Researcher: What surface does this nanobody cover on its target, a periplasmic biopolymer transport protein from Sphaerotilus?

Target sequence, possibly a single domain: MVLTDSDWVRVPEIEYPLASRRLKEEGTVIVRALIDTRGTPKQVALQRSSGHARLDQAALRAAMGARVKPRTENGVPFEFWIAMPLAFELE

Starting nanobody: QVQLVESGGGLVQPGGRLRLSCAASGFTFFFYKMQWYRQSPGTERELVAAIGALTFRTDYGDSVKGRFTISRDNAKTTVYLEMNSLKPEDTATYYCSASLLEDEYWGRGTQVTVSS

Co-folded model of the target and the binder:
Amino acid sequence: MVLTDSDWVRVPEIEYPLASRRLKEEGTVIVRALIDTRGTPKQVALQRSSGHARLDQAALRAAMGARVKPRTENGVPFEFWIAMPLAFELE
Amino acid sequence: QVQLVESGGGLVQPGGRLRLSCAASGFTFFFYKMQWYRQSPGTERELVAAIGALTFRTDYGDSVKGRFTISRDNAKTTVYLEMNSLKPEDTATYYCSASLLEDEYWGRGTQVTVSS
């Protein structure tokens, strides 16, 4: 499912792990999320690792906090998968 | 369906100031790294500024450091370029770009002309 900005109620917010900042770990995590009929993630899974477990776990936590508008088909809400690419980049 | 629309270009005197905007639609804006490039006739397109997706890390071309500022407003799905102390050498078409992994989108550009 491809989303645009108007589909989001609450965007994922990452927290950069302190150990990852110290170790200069960077990368993009792709998280798959199953969105329930209320627009809430009911499960998340790692689609693509950043190569760093701490970043991967931070991305999974961020994805669980996201909210999207419910989607309907012929007036009936349904569950759907989305992908969330979450980039961890140091300044 | 993806659109990047630049605005804010124009004619300005040396030492002047302009603010460029790039309005994005048709994709999830806040996942994408946003960039400004520029190109003059007969030259290669060059990076002016970039701003990261979630961490807002910024990067600038050497010729514009200290004079230009990139920013983004995820609520408005818009990226900005504040251009100060403009020089004739900044005359170019400025392009907005969005990138994520292998995806890359471009706007059609806005002209900036710095002349007396």
């Amino acid at each position: 499912m491809v989303l645009t900005d108007s589909d989001w109620v609450r965007v994922p917010e990452i927290e950069y792990p302190l150990a990852s900042r110290r170790l200069k770990e960077e990368g993009t995590v792709i998280v798959r999320a199953l969105i329930d009929t209320r627009g809430t993630p009911k499960q998340v899974a790692l689609q693509r690792s950043s190569g760093h477990a701490r970043l991967d776990q931070a991305a999974l936590r961020a994805a669980m906090g996201a909210r999207v508008k419910p989607r309907t088909e012929n007036g009936v809400p349904f569950e759907f998968w989305i992908a969330m690419p979450l980039a961890f980049e140091l300044e | 369906q993806v659109q990047l629309v630049e605005s804010g270009g124009g004619l300005v005197q040396p030492g002047g100031r302009l603010r460029l905007s790039c309005a994005a639609s048709g994709f999830t804006f806040f996942f994408y790294k946003m960039q400004w490039y520029r190109q003059s006739p007969g030259t290669e397109r060059e990076l002016v500024a970039a701003i990261g997706a979630l961490t807002f890390r910024t990067d600038y071309g050497d010729s514009v450091k200290g004079r230009f500022t990139i920013s983004r407003d995820n609520a408005k799905t818009t990226v900005y370029l504040e251009m100060n102390s403009l020089k004739p050498e900044d005359t170019a078409t400025y392009y907005c770009s969005a990138s994520l992994l292998e995806d890359e989108y471009w706007g059609r550009g806005t002209q900036v002309t710095v002349s007396s």

Modeller: It covers a largely hydrophobic patch made of the target's N-terminal stretch, including Trp8, Val11, Pro12 and Ile14, and the strand from Met84 to Ala87, with acidic Glu89 and Glu91 beyond. Both chains are numbered sequentially, with no antibody scheme. All the structures and outcomes here are computed, and none is measured experimentally.

Researcher: What happens with the binder substitutions Gly26 to Thr, Leu54 to Val and Thr55 to Ile?

Modeller: Gly26 in CDR1 grazes the target's Thr4. In CDR2, Leu54 rests on target Ile14 and Leu86, while Thr55 touches Tyr16 and hydrogen-bonds to the Glu89 backbone. This mutant ranks lower than the starting design, with no reliable placement on the target. Shortening one hydrophobic side chain and removing a hydroxyl could both hurt, but the effects cannot be separated.

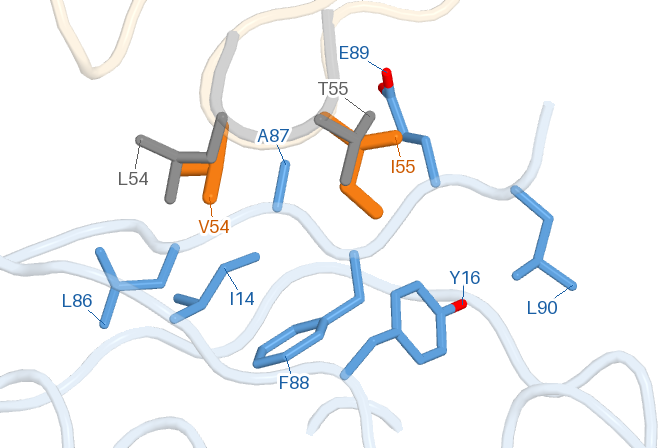
Leu54 to Val and Thr55 to Ile are overlaid on the parent pose near target Ile14, Tyr16 and Leu86, with old side chains gray, new ones orange and target residues blue. In every panel, a dashed line is a polar contact in that particular model; the description keeps to bonds found in a majority of the models.

Researcher: And Gly52 to Asp?

Modeller: Gly52 in CDR2 sits at the edge of the target's Glu89. The mutant is predicted to bind worse, and its position is uncertain. Placing one carboxylate beside another probably causes repulsion.

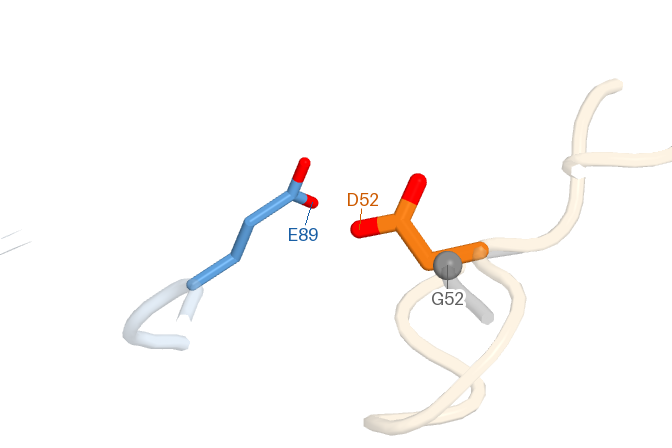
Gly52 to Asp is shown with target Glu89.

Researcher: What about Phe31 to Thr, Ala53 to Gly and Leu101 to Ile?

Modeller: Phe31 in CDR1 nestles among target Trp8, Met84, Pro85 and Leu86. Ala53 brushes target Glu89, and Leu101 in CDR3 lightly touches target Ile30 and Arg48. The combination ranks lower and finds no dependable pose. Losing the well-surrounded ring is a plausible cause, though the other substitutions may contribute.

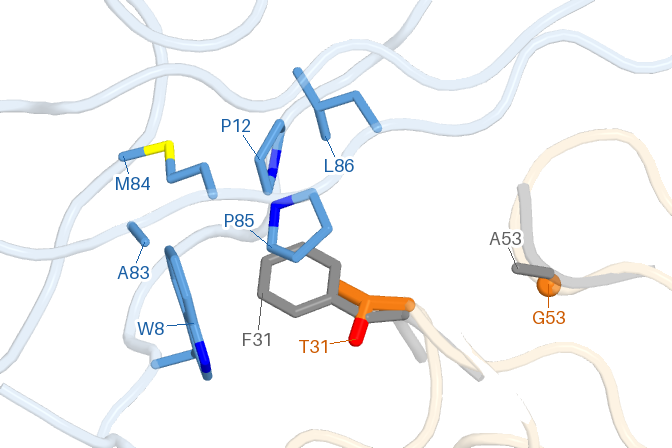
Phe31 to Thr and Ala53 to Gly appear near target Trp8, Met84, Pro85 and Leu86.

Researcher: How does Phe31 to Tyr fare with Leu54 to Val and Leu100 to Pro?

Modeller: Phe31 and Leu54 occupy the hydrophobic sites just described, and Leu100 in CDR3 leans on the target's Pro85. Predicted binding is worse, with no clear docking arrangement. An added hydroxyl, a shorter side chain or a proline-constrained loop could each be responsible.

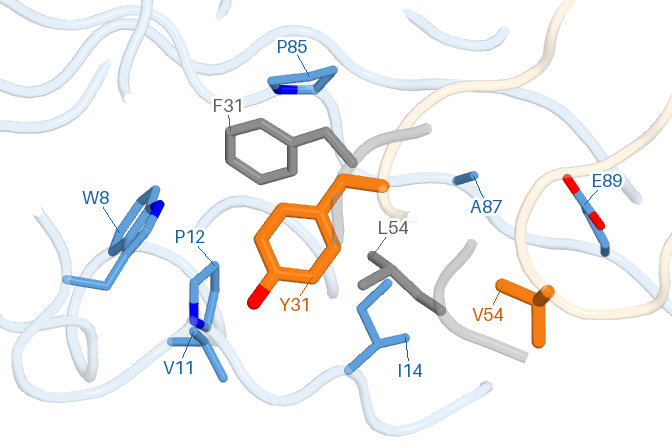
Phe31 to Tyr and Leu54 to Val are drawn with target Trp8, Pro12, Ile14 and Pro85.

Researcher: What does Phe27 to Leu do?

Modeller: Phe27 in CDR1 only skims the target's Leu3, Thr4 and Asp5. The ranking is essentially unchanged. Leucine skims the same residues, suggesting that the ring adds little to the interface. The starting design remains the parent sequence.

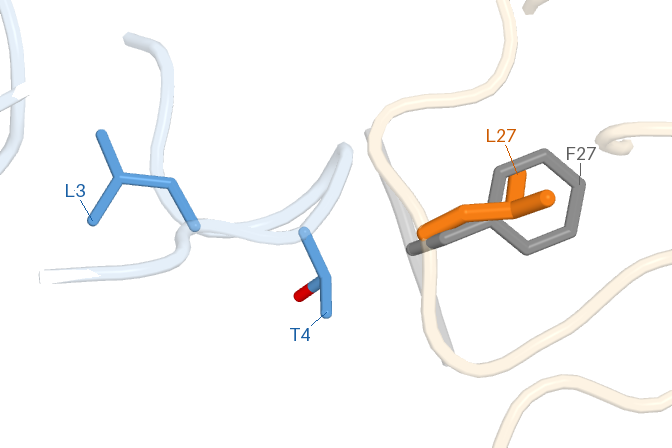
Phe27 to Leu is shown beside target Leu3 and Thr4.

Researcher: And the binder's Thr28 to Ile?

Modeller: This CDR1 threonine hydrogen-bonds to the backbone of target Leu3 and lies against Trp8. The mutant ranks about level with the parent sequence and is not kept. Isoleucine gives up both interactions but makes hydrophobic contact with Leu3, which may compensate.

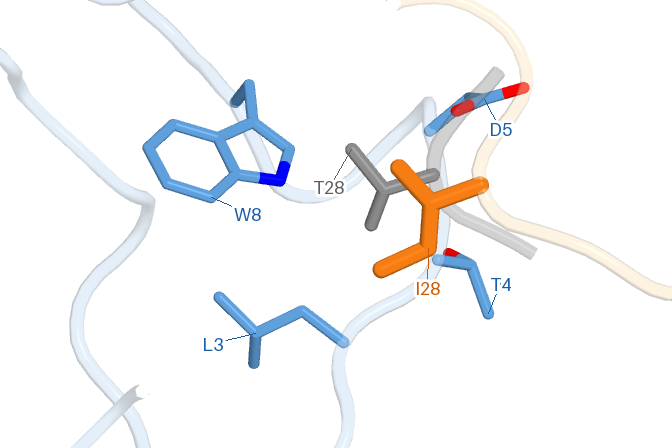
Binder Thr28 to Ile appears with target Leu3, Thr4, Asp5 and Trp8.

Researcher: What about Gly26 to Thr by itself?

Modeller: Gly26 has only that faint contact with target Thr4. The mutant ranks lower, and its pose is unresolved. The contacts do not explain this, but glycine allows backbone angles that threonine resists, so CDR1 may need that freedom.

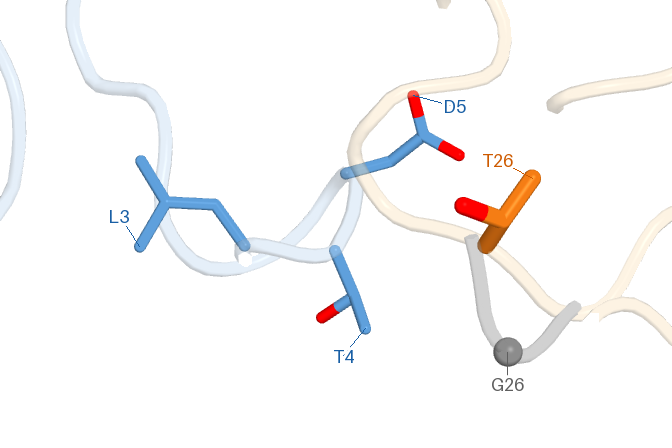
Gly26 to Thr is overlaid on the parent pose near target Leu3, Thr4 and Asp5.

Researcher: How does Phe31 to Trp compare?

Modeller: The phenylalanine meets target Trp8, Met84, Pro85 and Leu86. Predicted binding stays about the same. Tryptophan keeps those partners and reaches Pro12, while binder Leu101 settles against target Arg48. The site seems to accept a larger ring without rewarding it, so Phe31 stays.

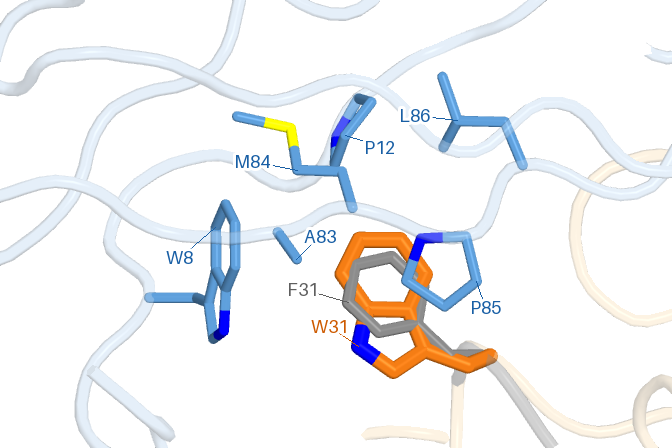
Phe31 to Trp is drawn among target Trp8, Pro12, Met84, Pro85 and Leu86.

Researcher: And Leu54 to Phe?

Modeller: Leu54 spans the target's Ile14 and Leu86. This mutant ranks far higher and becomes the parent sequence. Phenylalanine retains both contacts and extends to Ala87. Elsewhere, binder Arg57 forms a salt bridge with target Glu26, and binder Leu101 engages target Ile30 and Arg48. The broad ring probably fills this hydrophobic site more completely and may steady the neighbouring loops.

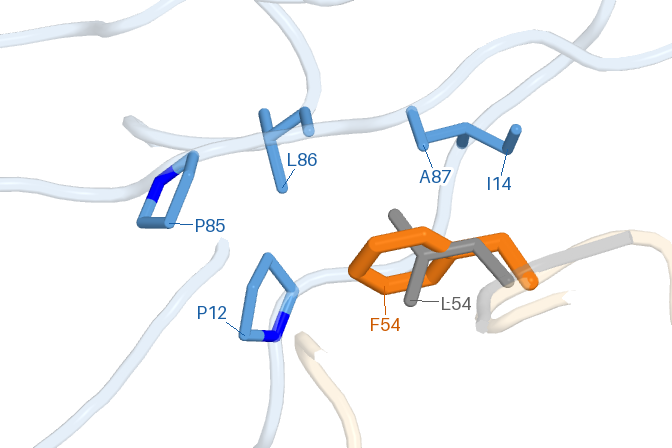
Leu54 to Phe is shown with target Ile14, Leu86 and Ala87.

Researcher: What follows from Phe27 to Leu, Phe30 to Asp and Phe54 to Trp?

Modeller: Phe27 is peripheral, Phe30 in CDR1 covers target Trp8, Val11 and Pro12, and Phe54 meets Ile14, Leu86 and Ala87. Together the substitutions rank lower. Trp54 keeps the same partners, and Leu27 gains a backbone hydrogen bond with target Asp5. Asp30 retains only Val11 and brings its negative charge close to Asp5. Other contacts shift too, so that repulsion is a likely contributor rather than an isolated cause.

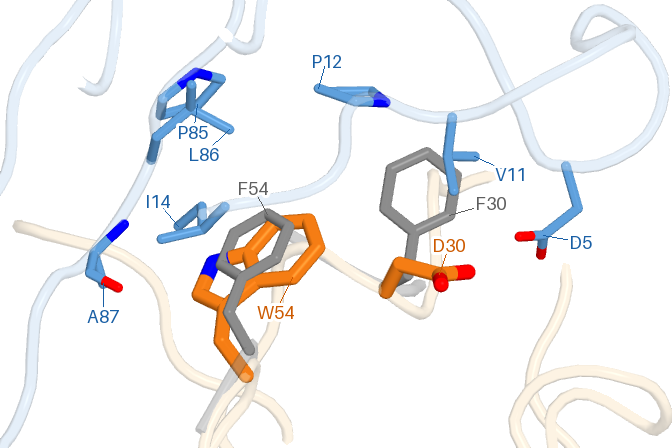
Phe54 to Trp and Phe30 to Asp appear with target Asp5, Val11, Ile14 and Leu86.

Researcher: What about the binder's Thr28 to Arg, Leu100 to Tyr and Glu102 to Gln?

Modeller: Thr28 bonds to the target's Leu3 backbone beside Trp8, Leu100 touches Pro85, and Glu102 in CDR3 grazes Arg48. The mutant is predicted to bind far worse, with no trustworthy pose. Two bulkier side chains may crowd the interface, and glutamine removes a charge complementary to Arg48, but their shares are unknown.

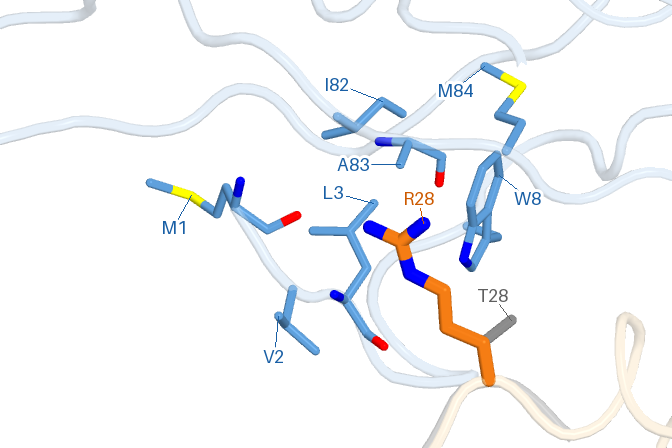
Binder Thr28 to Arg is overlaid on the parent pose near target Leu3, Trp8 and Met84.

Researcher: How does Phe31 to Leu fare?

Modeller: In this parent sequence, Phe31 contacts target Trp8, Met84 and Pro85. The ranking is far lower. Leucine holds only Pro85, and binder Leu101 loses target Arg48. Since tryptophan is tolerated, the site appears to need a broad aromatic surface that leucine cannot supply.

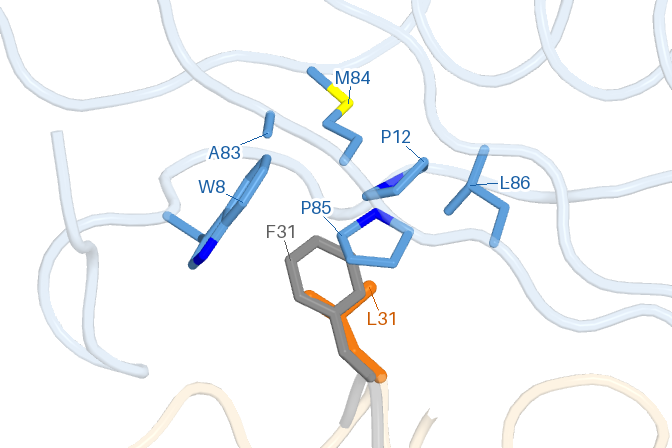
Phe31 to Leu is drawn with target Trp8, Met84 and Pro85.

Researcher: And Phe30 to Ala?

Modeller: Phe30 lies across the target's Trp8, Val11 and Pro12. The mutant is predicted to bind better and is carried forward. Alanine touches only Val11, but binder Thr28 gains a hydrogen bond to Trp8 and Phe31 reaches Pro12. The binder's Arg57 salt bridge and Leu101 contact with target Arg48 disappear. Removing the ring may let its neighbours sit better, without the charge that aspartate brings.

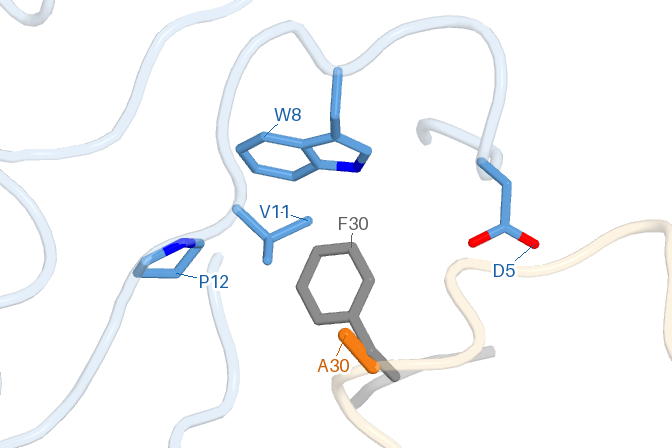
Phe30 to Ala is shown near target Trp8, Val11 and Pro12.

Researcher: What happens with Gly26 to Asn, Phe29 to His and Phe54 to Tyr?

Modeller: Gly26 brushes target Thr4, the Phe29 backbone hydrogen-bonds to Asp5, and Phe54 sits on Ile14, Leu86 and Ala87. This combination ranks lower. His29 adds a hydrogen bond and closer contact with Asp5, while Tyr54 reaches Pro12 and bonds to the Pro85 backbone. However, binder Thr55 loses both target Tyr16 and its bond to the Glu89 backbone. A shifted CDR2 or the loss of glycine could outweigh the new bonds.

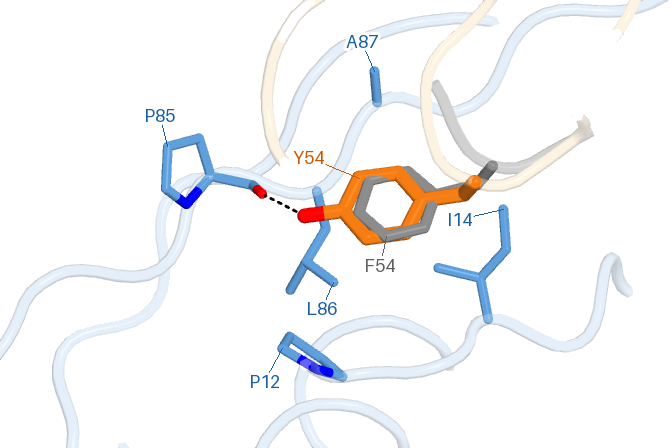
Phe54 to Tyr appears with target Pro12, Ile14, Pro85, Leu86 and Ala87.

Researcher: What does Leu100 to Phe do?

Modeller: Leu100 rests against the target's Pro85. Binding is predicted to be worse. Phenylalanine gains no new partner, and the adjacent binder Leu101 loses contact with the target's Thr28. The ring may nudge CDR3 out of place, which would also fit the earlier mutant containing Tyr100.

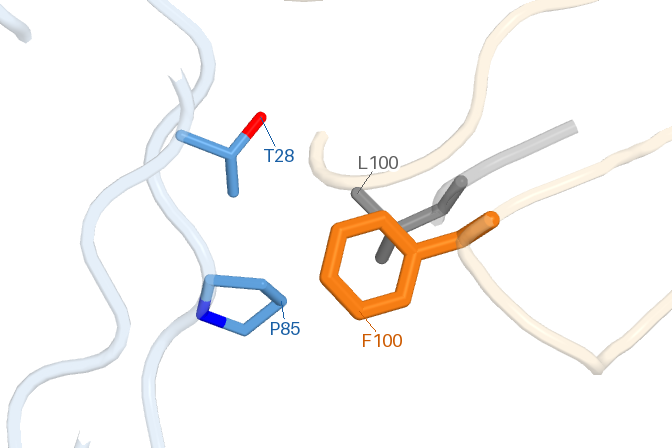
Leu100 to Phe is drawn with the target's Thr28 and Pro85.

Researcher: And the binder's Thr28 to Leu?

Modeller: Thr28 now hydrogen-bonds to both the target's Leu3 backbone and Trp8, and also lies against Trp8. The mutant ranks far lower, with no settled pose. Leucine cannot make those side-chain bonds. Isoleucine is tolerated in the starting design, perhaps because it shares threonine's branching near the backbone, or because that design has no Trp8 bond to lose.

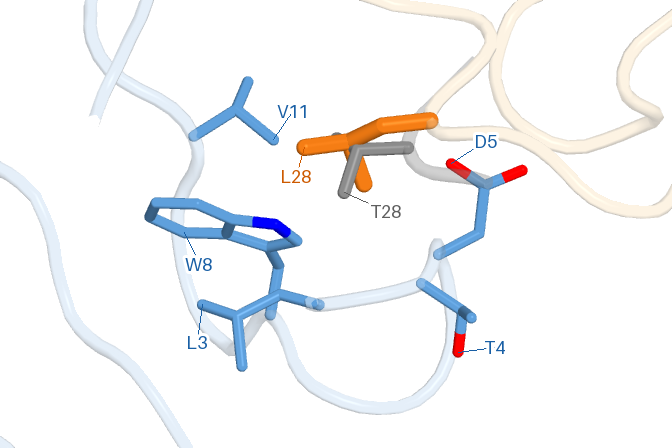
Binder Thr28 to Leu is shown near target Leu3, Asp5 and Trp8.

Researcher: What about Tyr32 to Trp, Gly52 to Ala and Arg57 to Lys?

Modeller: Tyr32 in CDR1 has no consistent target contact, and Gly52 grazes target Glu89. Arg57 in CDR2 lies along Leu90 and Glu91, bonding to the Leu90 backbone. The mutant ranks higher and becomes the parent sequence. Ala52 now rests on Glu89, Lys57 moves the hydrogen bond to the Glu91 backbone, and Trp32 still has no steady partner. Binder Phe27 gains a backbone bond with target Asp5, and Leu101 regains Arg48. An uncharged methyl may suit Glu89 where aspartate does not, but no single substitution can take the credit.

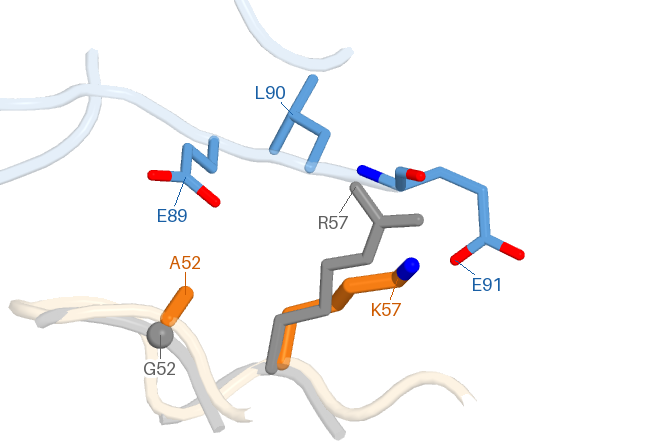
Arg57 to Lys and Gly52 to Ala appear with target Glu89, Leu90 and Glu91.

Researcher: How do Thr55 to Asn, Leu100 to Tyr and Leu101 to His fare?

Modeller: Thr55 touches target Tyr16 and bonds to the Glu89 backbone. Leu100 meets Pro85, and Leu101 contacts the target's Thr28, Ile30 and Arg48. The mutant is predicted to bind far worse and cannot be placed reliably. Polar rings may fit poorly at the leucine sites, and asparagine may not reproduce threonine's geometry, though these effects are not separated.

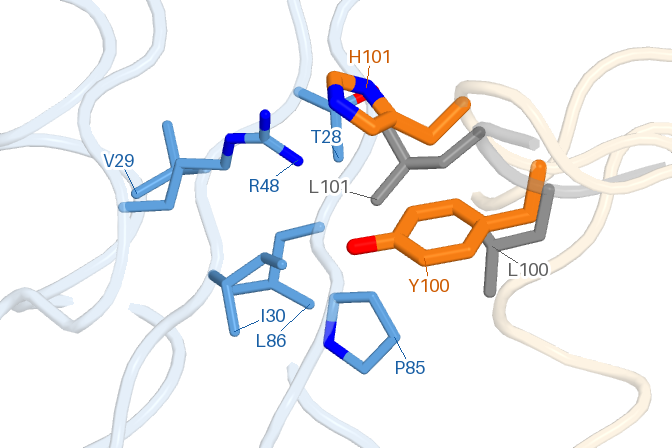
Leu101 to His and Leu100 to Tyr are drawn with the target's Thr28, Ile30, Arg48 and Pro85.

Researcher: Which design comes out best overall?

Modeller: The one carrying Phe30 to Ala, Tyr32 to Trp, Gly52 to Ala, Leu54 to Phe and Arg57 to Lys. It ranks far higher than the start, and its predicted interface is confident.

Final nanobody: QVQLVESGGGLVQPGGRLRLSCAASGFTFAFWKMQWYRQSPGTERELVAAIAAFTFKTDYGDSVKGRFTISRDNAKTTVYLEMNSLKPEDTATYYCSASLLEDEYWGRGTQVTVSS

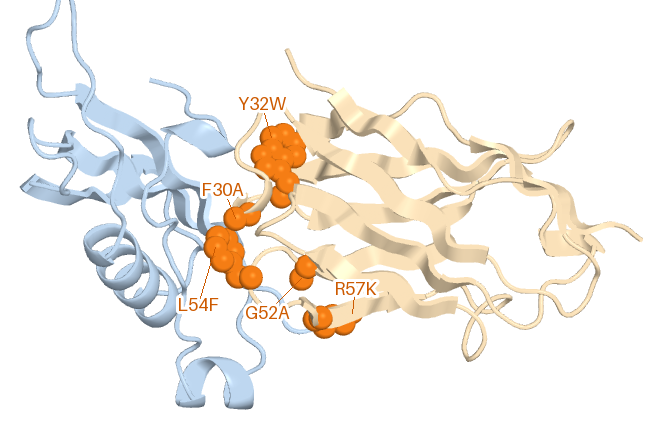
The whole final complex shows the target in pale blue and the binder in pale orange, with side chains that differ from the start as orange spheres.

Researcher: What does this target want from a binder?

Modeller: The predictions favor two aromatic anchors: Phe31, or tryptophan there, against target Trp8, Pro12, Met84 and Pro85, and Phe54 against Ile14, Leu86 and Ala87. Around them they favor glycine at binder position 26, a small uncharged residue at 30, and leucines at 100 and 101. The binder's Thr28 and Thr55 supply hydrogen bonds to the target backbone. At the acidic end, the best design sets Ala52 against target Glu89 and Lys57 along Glu91. It also has modelled salt bridges from binder Lys33 to target Glu89 and from binder Glu102 to target Arg48.

The predictions argue against negative charge beside target Glu89 and probably Asp5, against leucine at binder positions 28 and 31, and against a ring at 100. They appear to reward side chains that fit while leaving their neighbours well placed, more than added bulk or extra hydrogen bonds alone.